Mutating a minibinder against LptC

The starting design was an 85-residue minibinder that laid its second strand alongside a strand of its target, the LPS export ABC transporter periplasmic protein LptC from a Rhodothermaceae bacterium. Nothing was tested at the bench: all structures and effects on binding were computed predictions.

Target sequence: MISQADSDLDESLPRLRISADHVQWVGESDTTIQHLQGLEKKVEVVIHDSTGAFSALLKADHVIYYKDEEYFIAEGGVLIETDDDRTLATERIGWWERDQLLRTDEFVHITTPEEIVSGMGLEATEDLSTYQIGRFRAEIMIDQ

Starting binder sequence: STKLRYTLKDLGLKTFSLKDAENLIDSVFRDQIGPFRLIGSRIRPVDSGIVGIAFAEAESGYIYRLILIYDKKRKTADVDLVRLN

Here is the predicted structure of the unmutated complex.
Amino acid sequence: MISQADSDLDESLPRLRISADHVQWVGESDTTIQHLQGLEKKVEVVIHDSTGAFSALLKADHVIYYKDEEYFIAEGGVLIETDDDRTLATERIGWWERDQLLRTDEFVHITTPEEIVSGMGLEATEDLSTYQIGRFRAEIMIDQ
Amino acid sequence: STKLRYTLKDLGLKTFSLKDAENLIDSVFRDQIGPFRLIGSRIRPVDSGIVGIAFAEAESGYIYRLILIYDKKRKTADVDLVRLN
Repeated sequence: MISQADSDLDESLPRLRISADHVQWVGESDTTIQHLQGLEKKVEVVIHDSTGAFSALLKADHVIYYKDEEYFIAEGGVLIETDDDRTLATERIGWWERDQLLRTDEFVHITTPEEIVSGMGLEATEDLSTYQIGRFRAEIMIDQ
Repeated sequence: STKLRYTLKDLGLKTFSLKDAENLIDSVFRDQIGPFRLIGSRIRPVDSGIVGIAFAEAESGYIYRLILIYDKKRKTADVDLVRLN
């Protein structure tokens, strides 16, 4: 098992702890893009809040980090689980780590203690405390 | 529209959770319209039980709306399925 990302990314990304089977830099002229791959087990990204407490765990087959853009793409069976029983499942999601924002155009499935929601497109906070599914307005139809 | 009613005994359940409602919605779509693609859904508790709404596209291209209402006192889930187009 190899986890090169732990040492370098921890210094530039203090909120995160990342575990991956393989890490690859893309292209000679562009060393600012990292591909993190899960071979035997998924890539895992442990996310801490501003106080340093555990906030969420992200799992995916493949995570791409664009260092200059401060932006992550997670893809392949993406699962995000928070410390307060919220989960998000999708096939591909973008994540602006500095802004703590998630966005995807793909189908998402969200489970919380208060509801289960699914639909196409999502904008959310990384702790899933706030989310909007862009193509579905189920709340209006349930209030009938 | 198609109206269906299920008791907990019909479903082999002792209680009815949000996940049970999701499973029932999936089962009703599959039984009534065959293979389908979920367009979106929302399932939440209310004081009287659980309510859910879901939209699906059948292989035919028809769009269906499903409303689920579970009454925790009666221990019944009522499902109303309608074709929208």

Residues named here with numbers above 100 belong to the target, and the rest to the binder. On strand 2, S41 and I43 paired through backbone hydrogen bonds with the target's S118 and I116. Between them, R42 formed a salt bridge with E115 and lay against V117 and I142, while L38 met F107. From helix 1, L18 covered E115 and I116, and E22 hydrogen-bonded to H109. On strand 3, I53 rested against I142, and F55 against F136 and M141. Each step mutated the best design so far, called the incumbent, and was compared with it.

In step 1, K19M/S41Y/R42Y was predicted to be very harmful to binding. K19, on helix 1, had only grazed I116, but S41 and R42 had made central polar contacts. The variant could not be placed reliably on the target, so its contacts were unknown. Two bulky tyrosines may have disturbed the paired strand. The mutations were discarded.

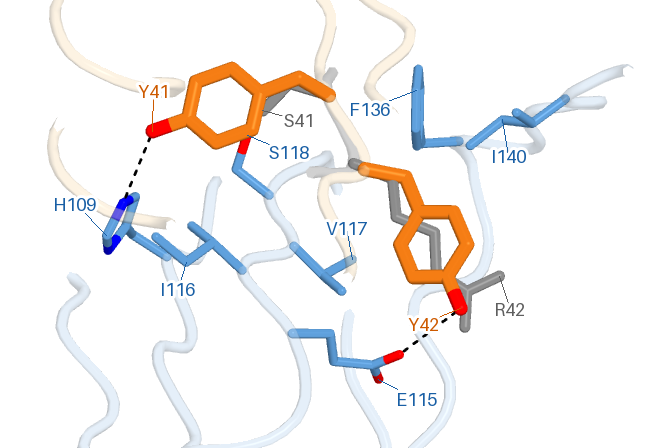
S41Y and R42Y are shown near target E115, V117 and S118, with old side chains gray, new ones orange and target residues blue. The close-ups each come from a single predicted structure, whose polar contacts are dashed; the text counts only contacts that most of the models share.

Step 2 introduced V51T/F55L/I67T, which raised the predicted affinity. Position 51, on strand 3, stayed out of contact. L55 only brushed F136 and I140, where phenylalanine had sat against F136 and M141, and T67, on strand 4, came just within reach of Q144. These contacts did not explain the gain. The variant became the incumbent.

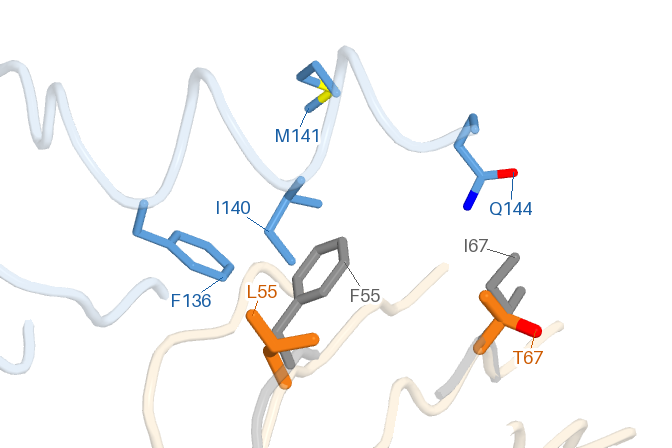
F55L and I67T are shown with target F136, I140, M141 and Q144.

In step 3, S41L/L55F/I63N strengthened the modelled association relative to the incumbent. L41 gave up serine's side-chain hydrogen bonding to S118 but kept the backbone pairing and settled against I116. Neither the restored F55 nor N63, on strand 4, made a lasting contact, and I53 lost its packing with I140. The new hydrophobic contact may have helped, though no mutation was isolated. All three were carried forward.

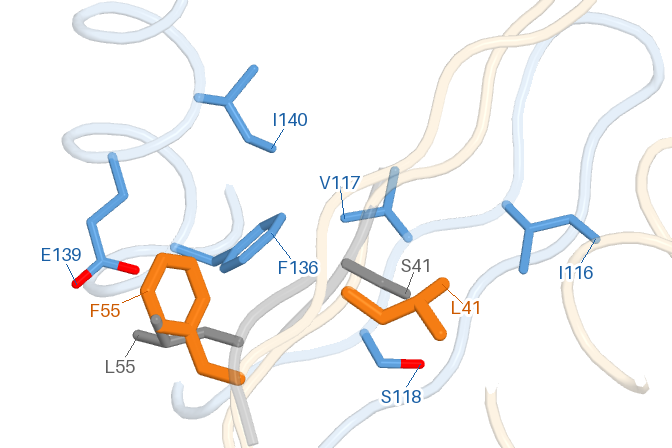
S41L and L55F are shown with target I116, S118, F136 and E139.

Predicted affinity after step 4, L41H/R42I/I43M, was sharply reduced. The backbone pairing survived, H41 added hydrogen bonding to S118, and M43 leaned on I116. I42 lay against V117, F136 and I140 but could not form the salt bridge to E115, which passed to R44. The added contacts evidently did not make up for altering the middle of the strand, and the incumbent stayed.

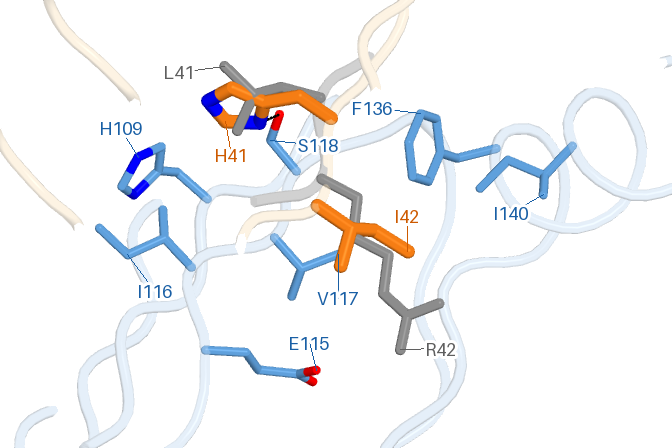
L41H and R42I are shown with target E115, V117, S118 and F136.

With P45K, in step 5, the binder was predicted to bind more tightly. Proline at this strand 2 position had only skimmed E114 in a target loop. Lysine paired backbone to backbone with E114 and hydrogen-bonded to the backbone of P113, while L18 gained packing with E114 and R44 with E115. Proline has no amide hydrogen to donate, so removing it probably let the strand pairing extend. K45 was kept.

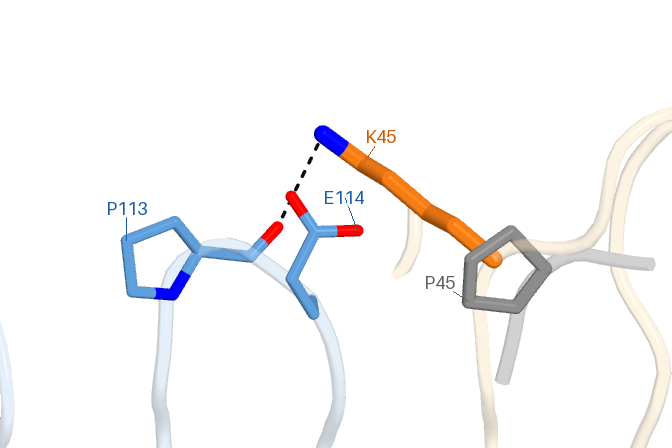
P45K is shown with target P113 and E114.

In step 6, F55L was inconsequential for predicted binding. In the incumbent, F55 now rested against E139. Leucine made no lasting contact, while R42 picked up packing with M141. The ring seemed to contribute little, but without an improvement F55 remained.

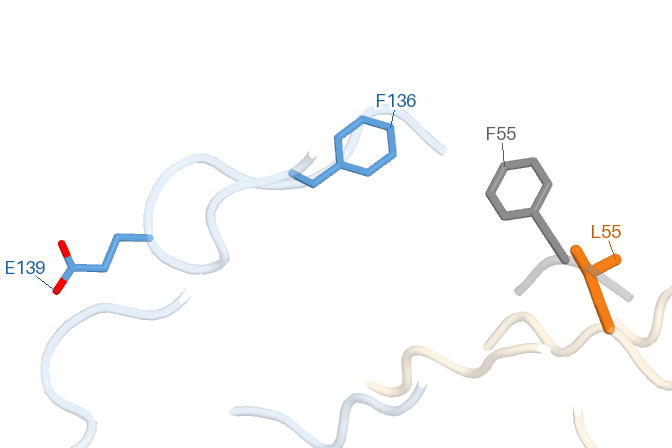
F55L is shown with target F136 and E139.

Introducing G40A/I43P/K45Q in step 7 greatly lowered the predicted affinity. G40 had sat lightly beside S118, G119 and F136, and I43 and K45 had both paired with the target backbone. No reliable bound arrangement emerged. Proline at 43 was a likely culprit because it cannot donate a backbone hydrogen bond to I116, though the other mutations may have contributed. None was kept.

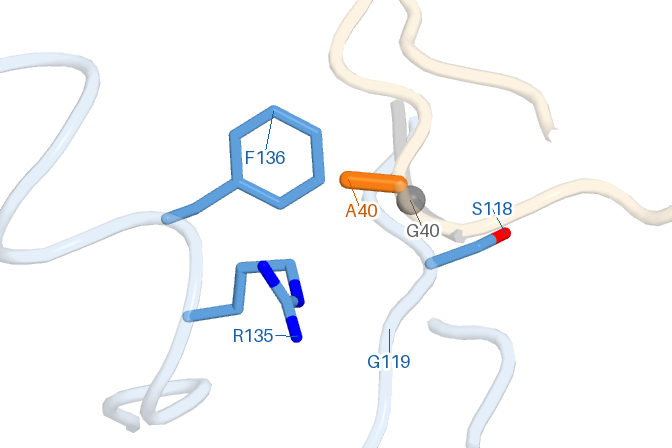
G40A is shown with the variant laid onto the earlier design's pose, beside target S118, G119, R135 and F136.

Relative to the incumbent, E22N/L41F/I53V weakened the computed association in step 8. The shorter N22 lost both the hydrogen bond to H109 and the contact with I116. F41 kept its backbone pairing and spread across H109, I116, V117 and S118, while V53 grazed I140 and D143. The lost helix contacts or the bulk of the ring could have been responsible. The variant was dropped.

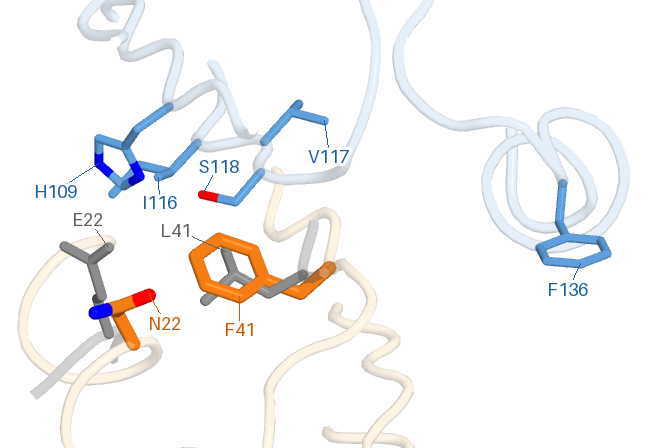
L41F and E22N are shown with target H109, I116, V117 and S118.

Predicted affinity after step 9, L38I/R42Q/F55W, was essentially unchanged. I38 met F107 as leucine had, Q42 replaced the salt bridge to E115 with a hydrogen bond, and W55 lost the contact with E139. A neutral polar partner for E115 therefore seemed adequate in this combination. The incumbent was retained.

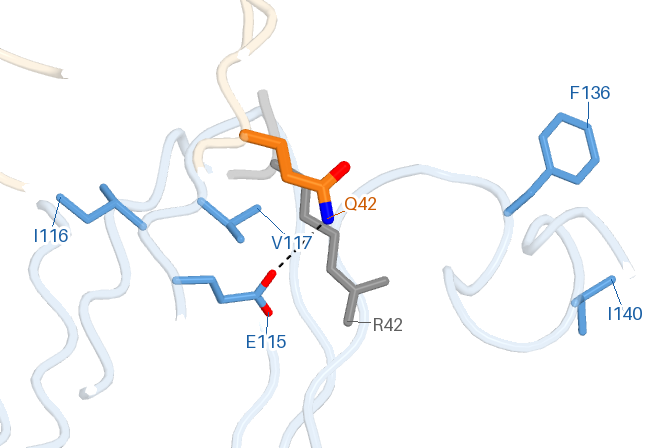
R42Q is shown with target E115, V117 and F136.

With E22Y, in step 10, the modelled binder appeared to bind about as tightly. Tyrosine lost the hydrogen bond to H109 but lay against both H109 and I116, and I53 gained contact with F136. Packing may have compensated for the polar interaction. E22 stayed.

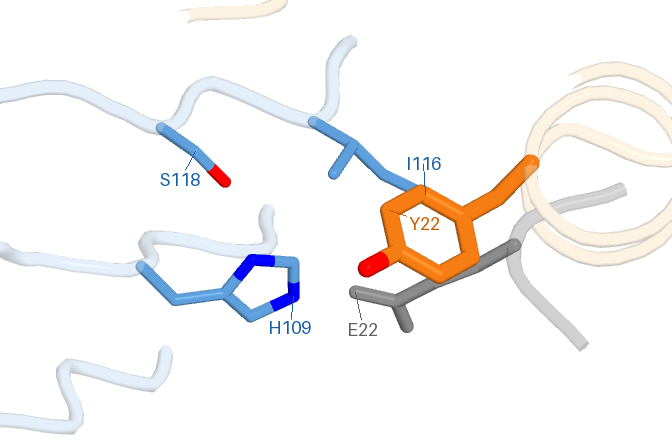
E22Y is shown with target H109, I116 and S118.

In step 11, E22L/I53N/F55A made little difference to predicted binding. L22 kept the contact with I116 without bonding to H109, position 53 remained out of contact, and A55 only brushed I140 and M141. L41 gained packing with V117. This suggested that neither the H109 hydrogen bond nor large hydrophobic residues at 53 and 55 were essential. The mutations were not adopted.

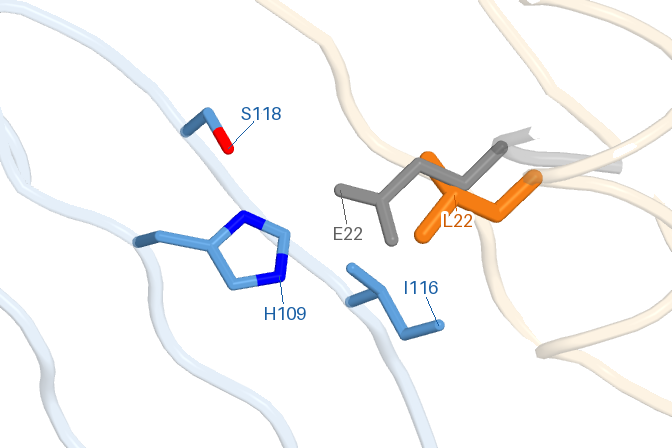
E22L is shown with target H109, I116 and S118.

Introducing L41M in step 12 kept the predicted affinity about level. Methionine lay against S118 instead of I116 and preserved the backbone bond to S118, which probably mattered more than the exact side-chain contact. L41 remained.

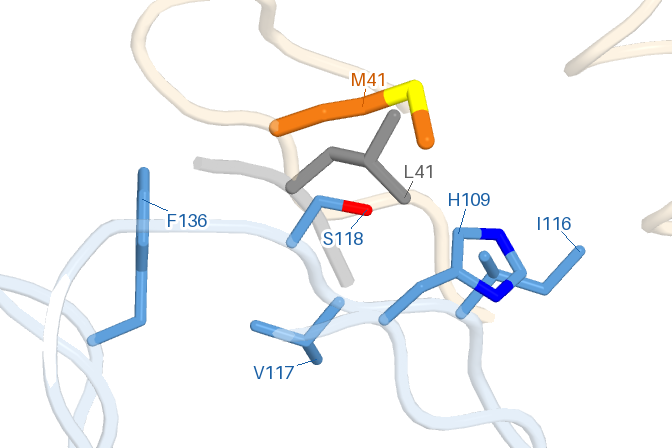
L41M is shown with target I116, V117 and S118.

In step 13, K19S/I39L/R42E weakened the modelled association. Position 19 still only grazed I116, and position 39 stayed at the fringe of F107, G119 and M120. E42, however, put a negative charge beside E115, where arginine had formed a salt bridge, and lost the packing with V117 and F136. Repulsion was the most plausible cause, and the variant was rejected.

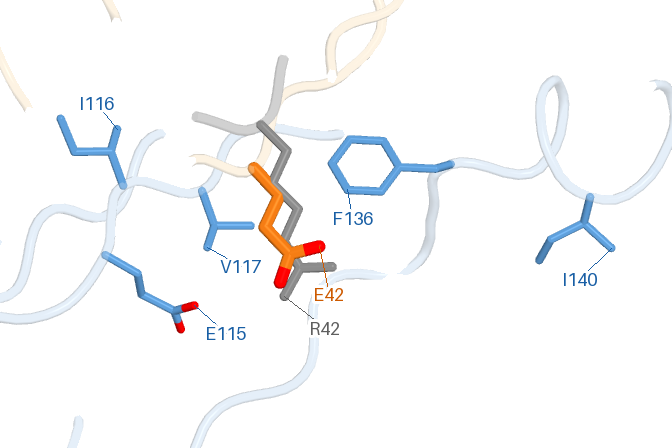
R42E is shown with target E115, V117 and F136.

Computed affinity after step 14, G40W/I43V/R44N, was greatly reduced. The contacts offered little explanation: W40 lightly touched S118 and G119, V43 kept the backbone bond to I116 and added packing there, and N44 met E115 as arginine had. Replacing glycine with so large a residue may have strained the strand. The incumbent stood.

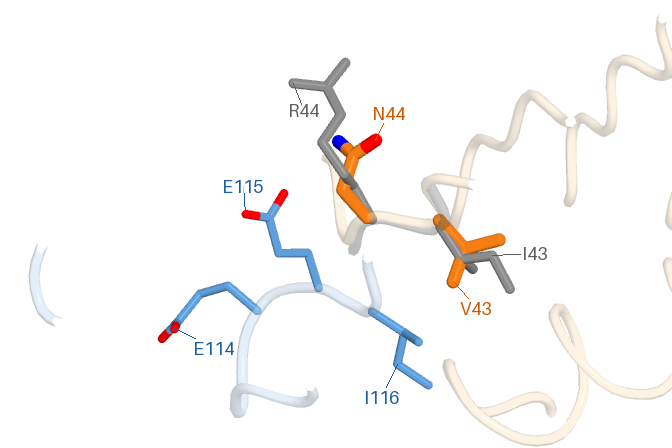
I43V and R44N are shown with target E114, E115 and I116.

With G40W/L41W/R42S, in step 15, the binder was predicted to bind far less tightly. W40 rested on F136, and W41 lay against V117 and S118 while keeping the backbone pairing. The short S42 lost the salt bridge and hardly reached E115, and E22 lost its bond to H109. Both the added bulk and the missing partner for E115 could have contributed. Nothing was carried forward.

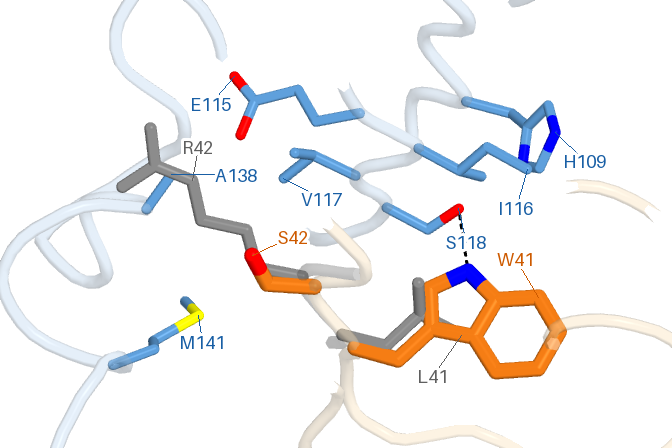
L41W and R42S are shown with target H109, E115, V117 and S118.

In step 16, L18K/I39V/R42Q was harmful to predicted binding. K18 kept leucine's packing and added hydrogen bonds to the backbone of T112 and P113, V39 stayed peripheral, and Q42 hydrogen-bonded to E115 and met M141. However, R44 lost its packing with E115, and K45 its bond to P113. Since R42Q had been tolerated in step 9, K18 may have competed with K45 for the target loop, although it was not tested alone. The variant was set aside.

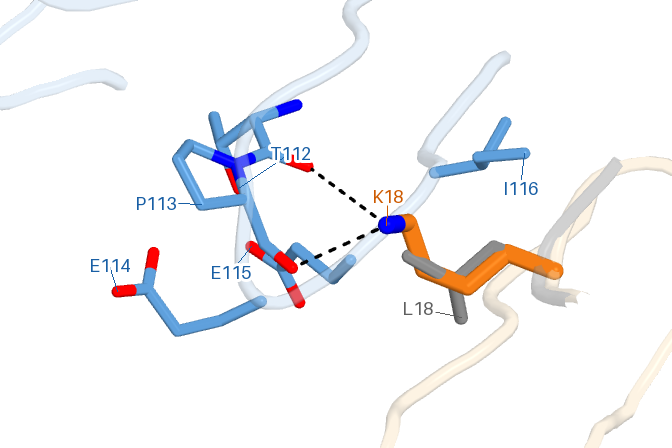
L18K is shown with target T112, P113, E114, E115 and I116.

Introducing L41S/N63I/T67I in step 17 left the predicted affinity about the same. S41 lost the packing with I116 but kept the backbone bond to S118, and positions 63 and 67 made no lasting contact before or after. All three mutations restored starting residues, suggesting that the residues they replaced added little as a group once K45 was present. The incumbent was retained.

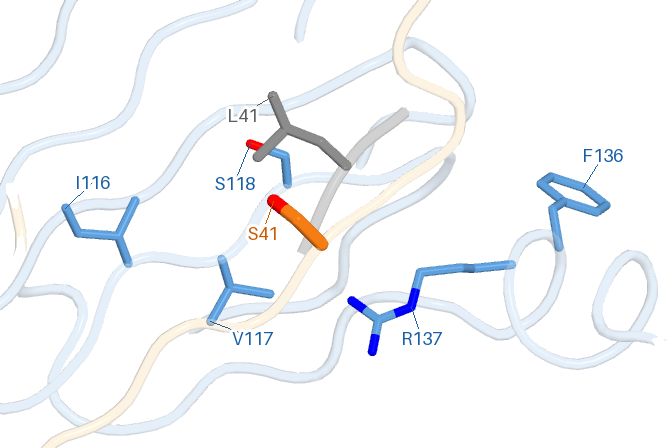
L41S is shown with target I116, V117 and S118.

The best design overall came from step 5 and carried S41L/P45K/V51T/I63N/I67T. It was predicted to bind far better than the start, with a confidently modelled interface.

Final binder sequence: STKLRYTLKDLGLKTFSLKDAENLIDSVFRDQIGPFRLIGLRIRKVDSGITGIAFAEAESGYNYRLTLIYDKKRKTADVDLVRLN

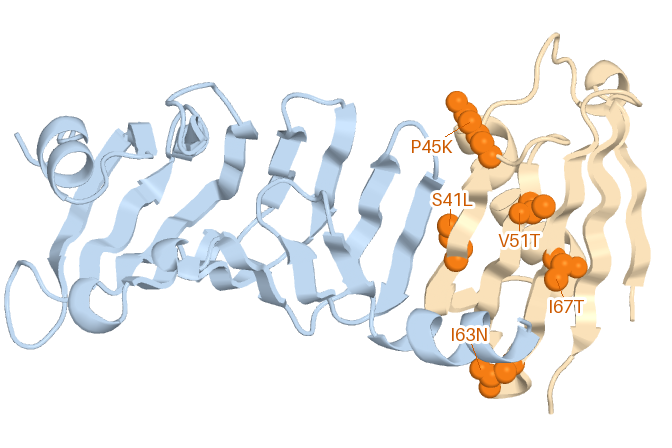
The final complex is shown with the target pale blue, the binder pale orange and side chains that differ from the start as orange spheres.

Against this target, the predictions favored an uninterrupted binder strand whose positions 41, 43 and 45 paired with the backbone of target S118, I116 and E114. Replacing proline with lysine at 45 was the only gain traced to a single mutation. Position 42 suited a long hydrogen-bond donor for E115, with arginine retained and glutamine tolerated in one combination. Leucine, methionine or serine served at 41, and every improved design kept glycine at 40 and isoleucine at 43. On the flanks, the favored designs had leucine at 18 over E114 to I116, an aliphatic residue at 38 against F107, and a side chain at 22 long enough to reach H109 or I116. Position 55 was permissive.

The predictions argued against proline in the paired segment, a negative charge at 42, replacement of G40, aromatic rings at 41 and possibly lysine at 18. Apart from proline at 45, these warnings came from combined mutations and so remained inferences.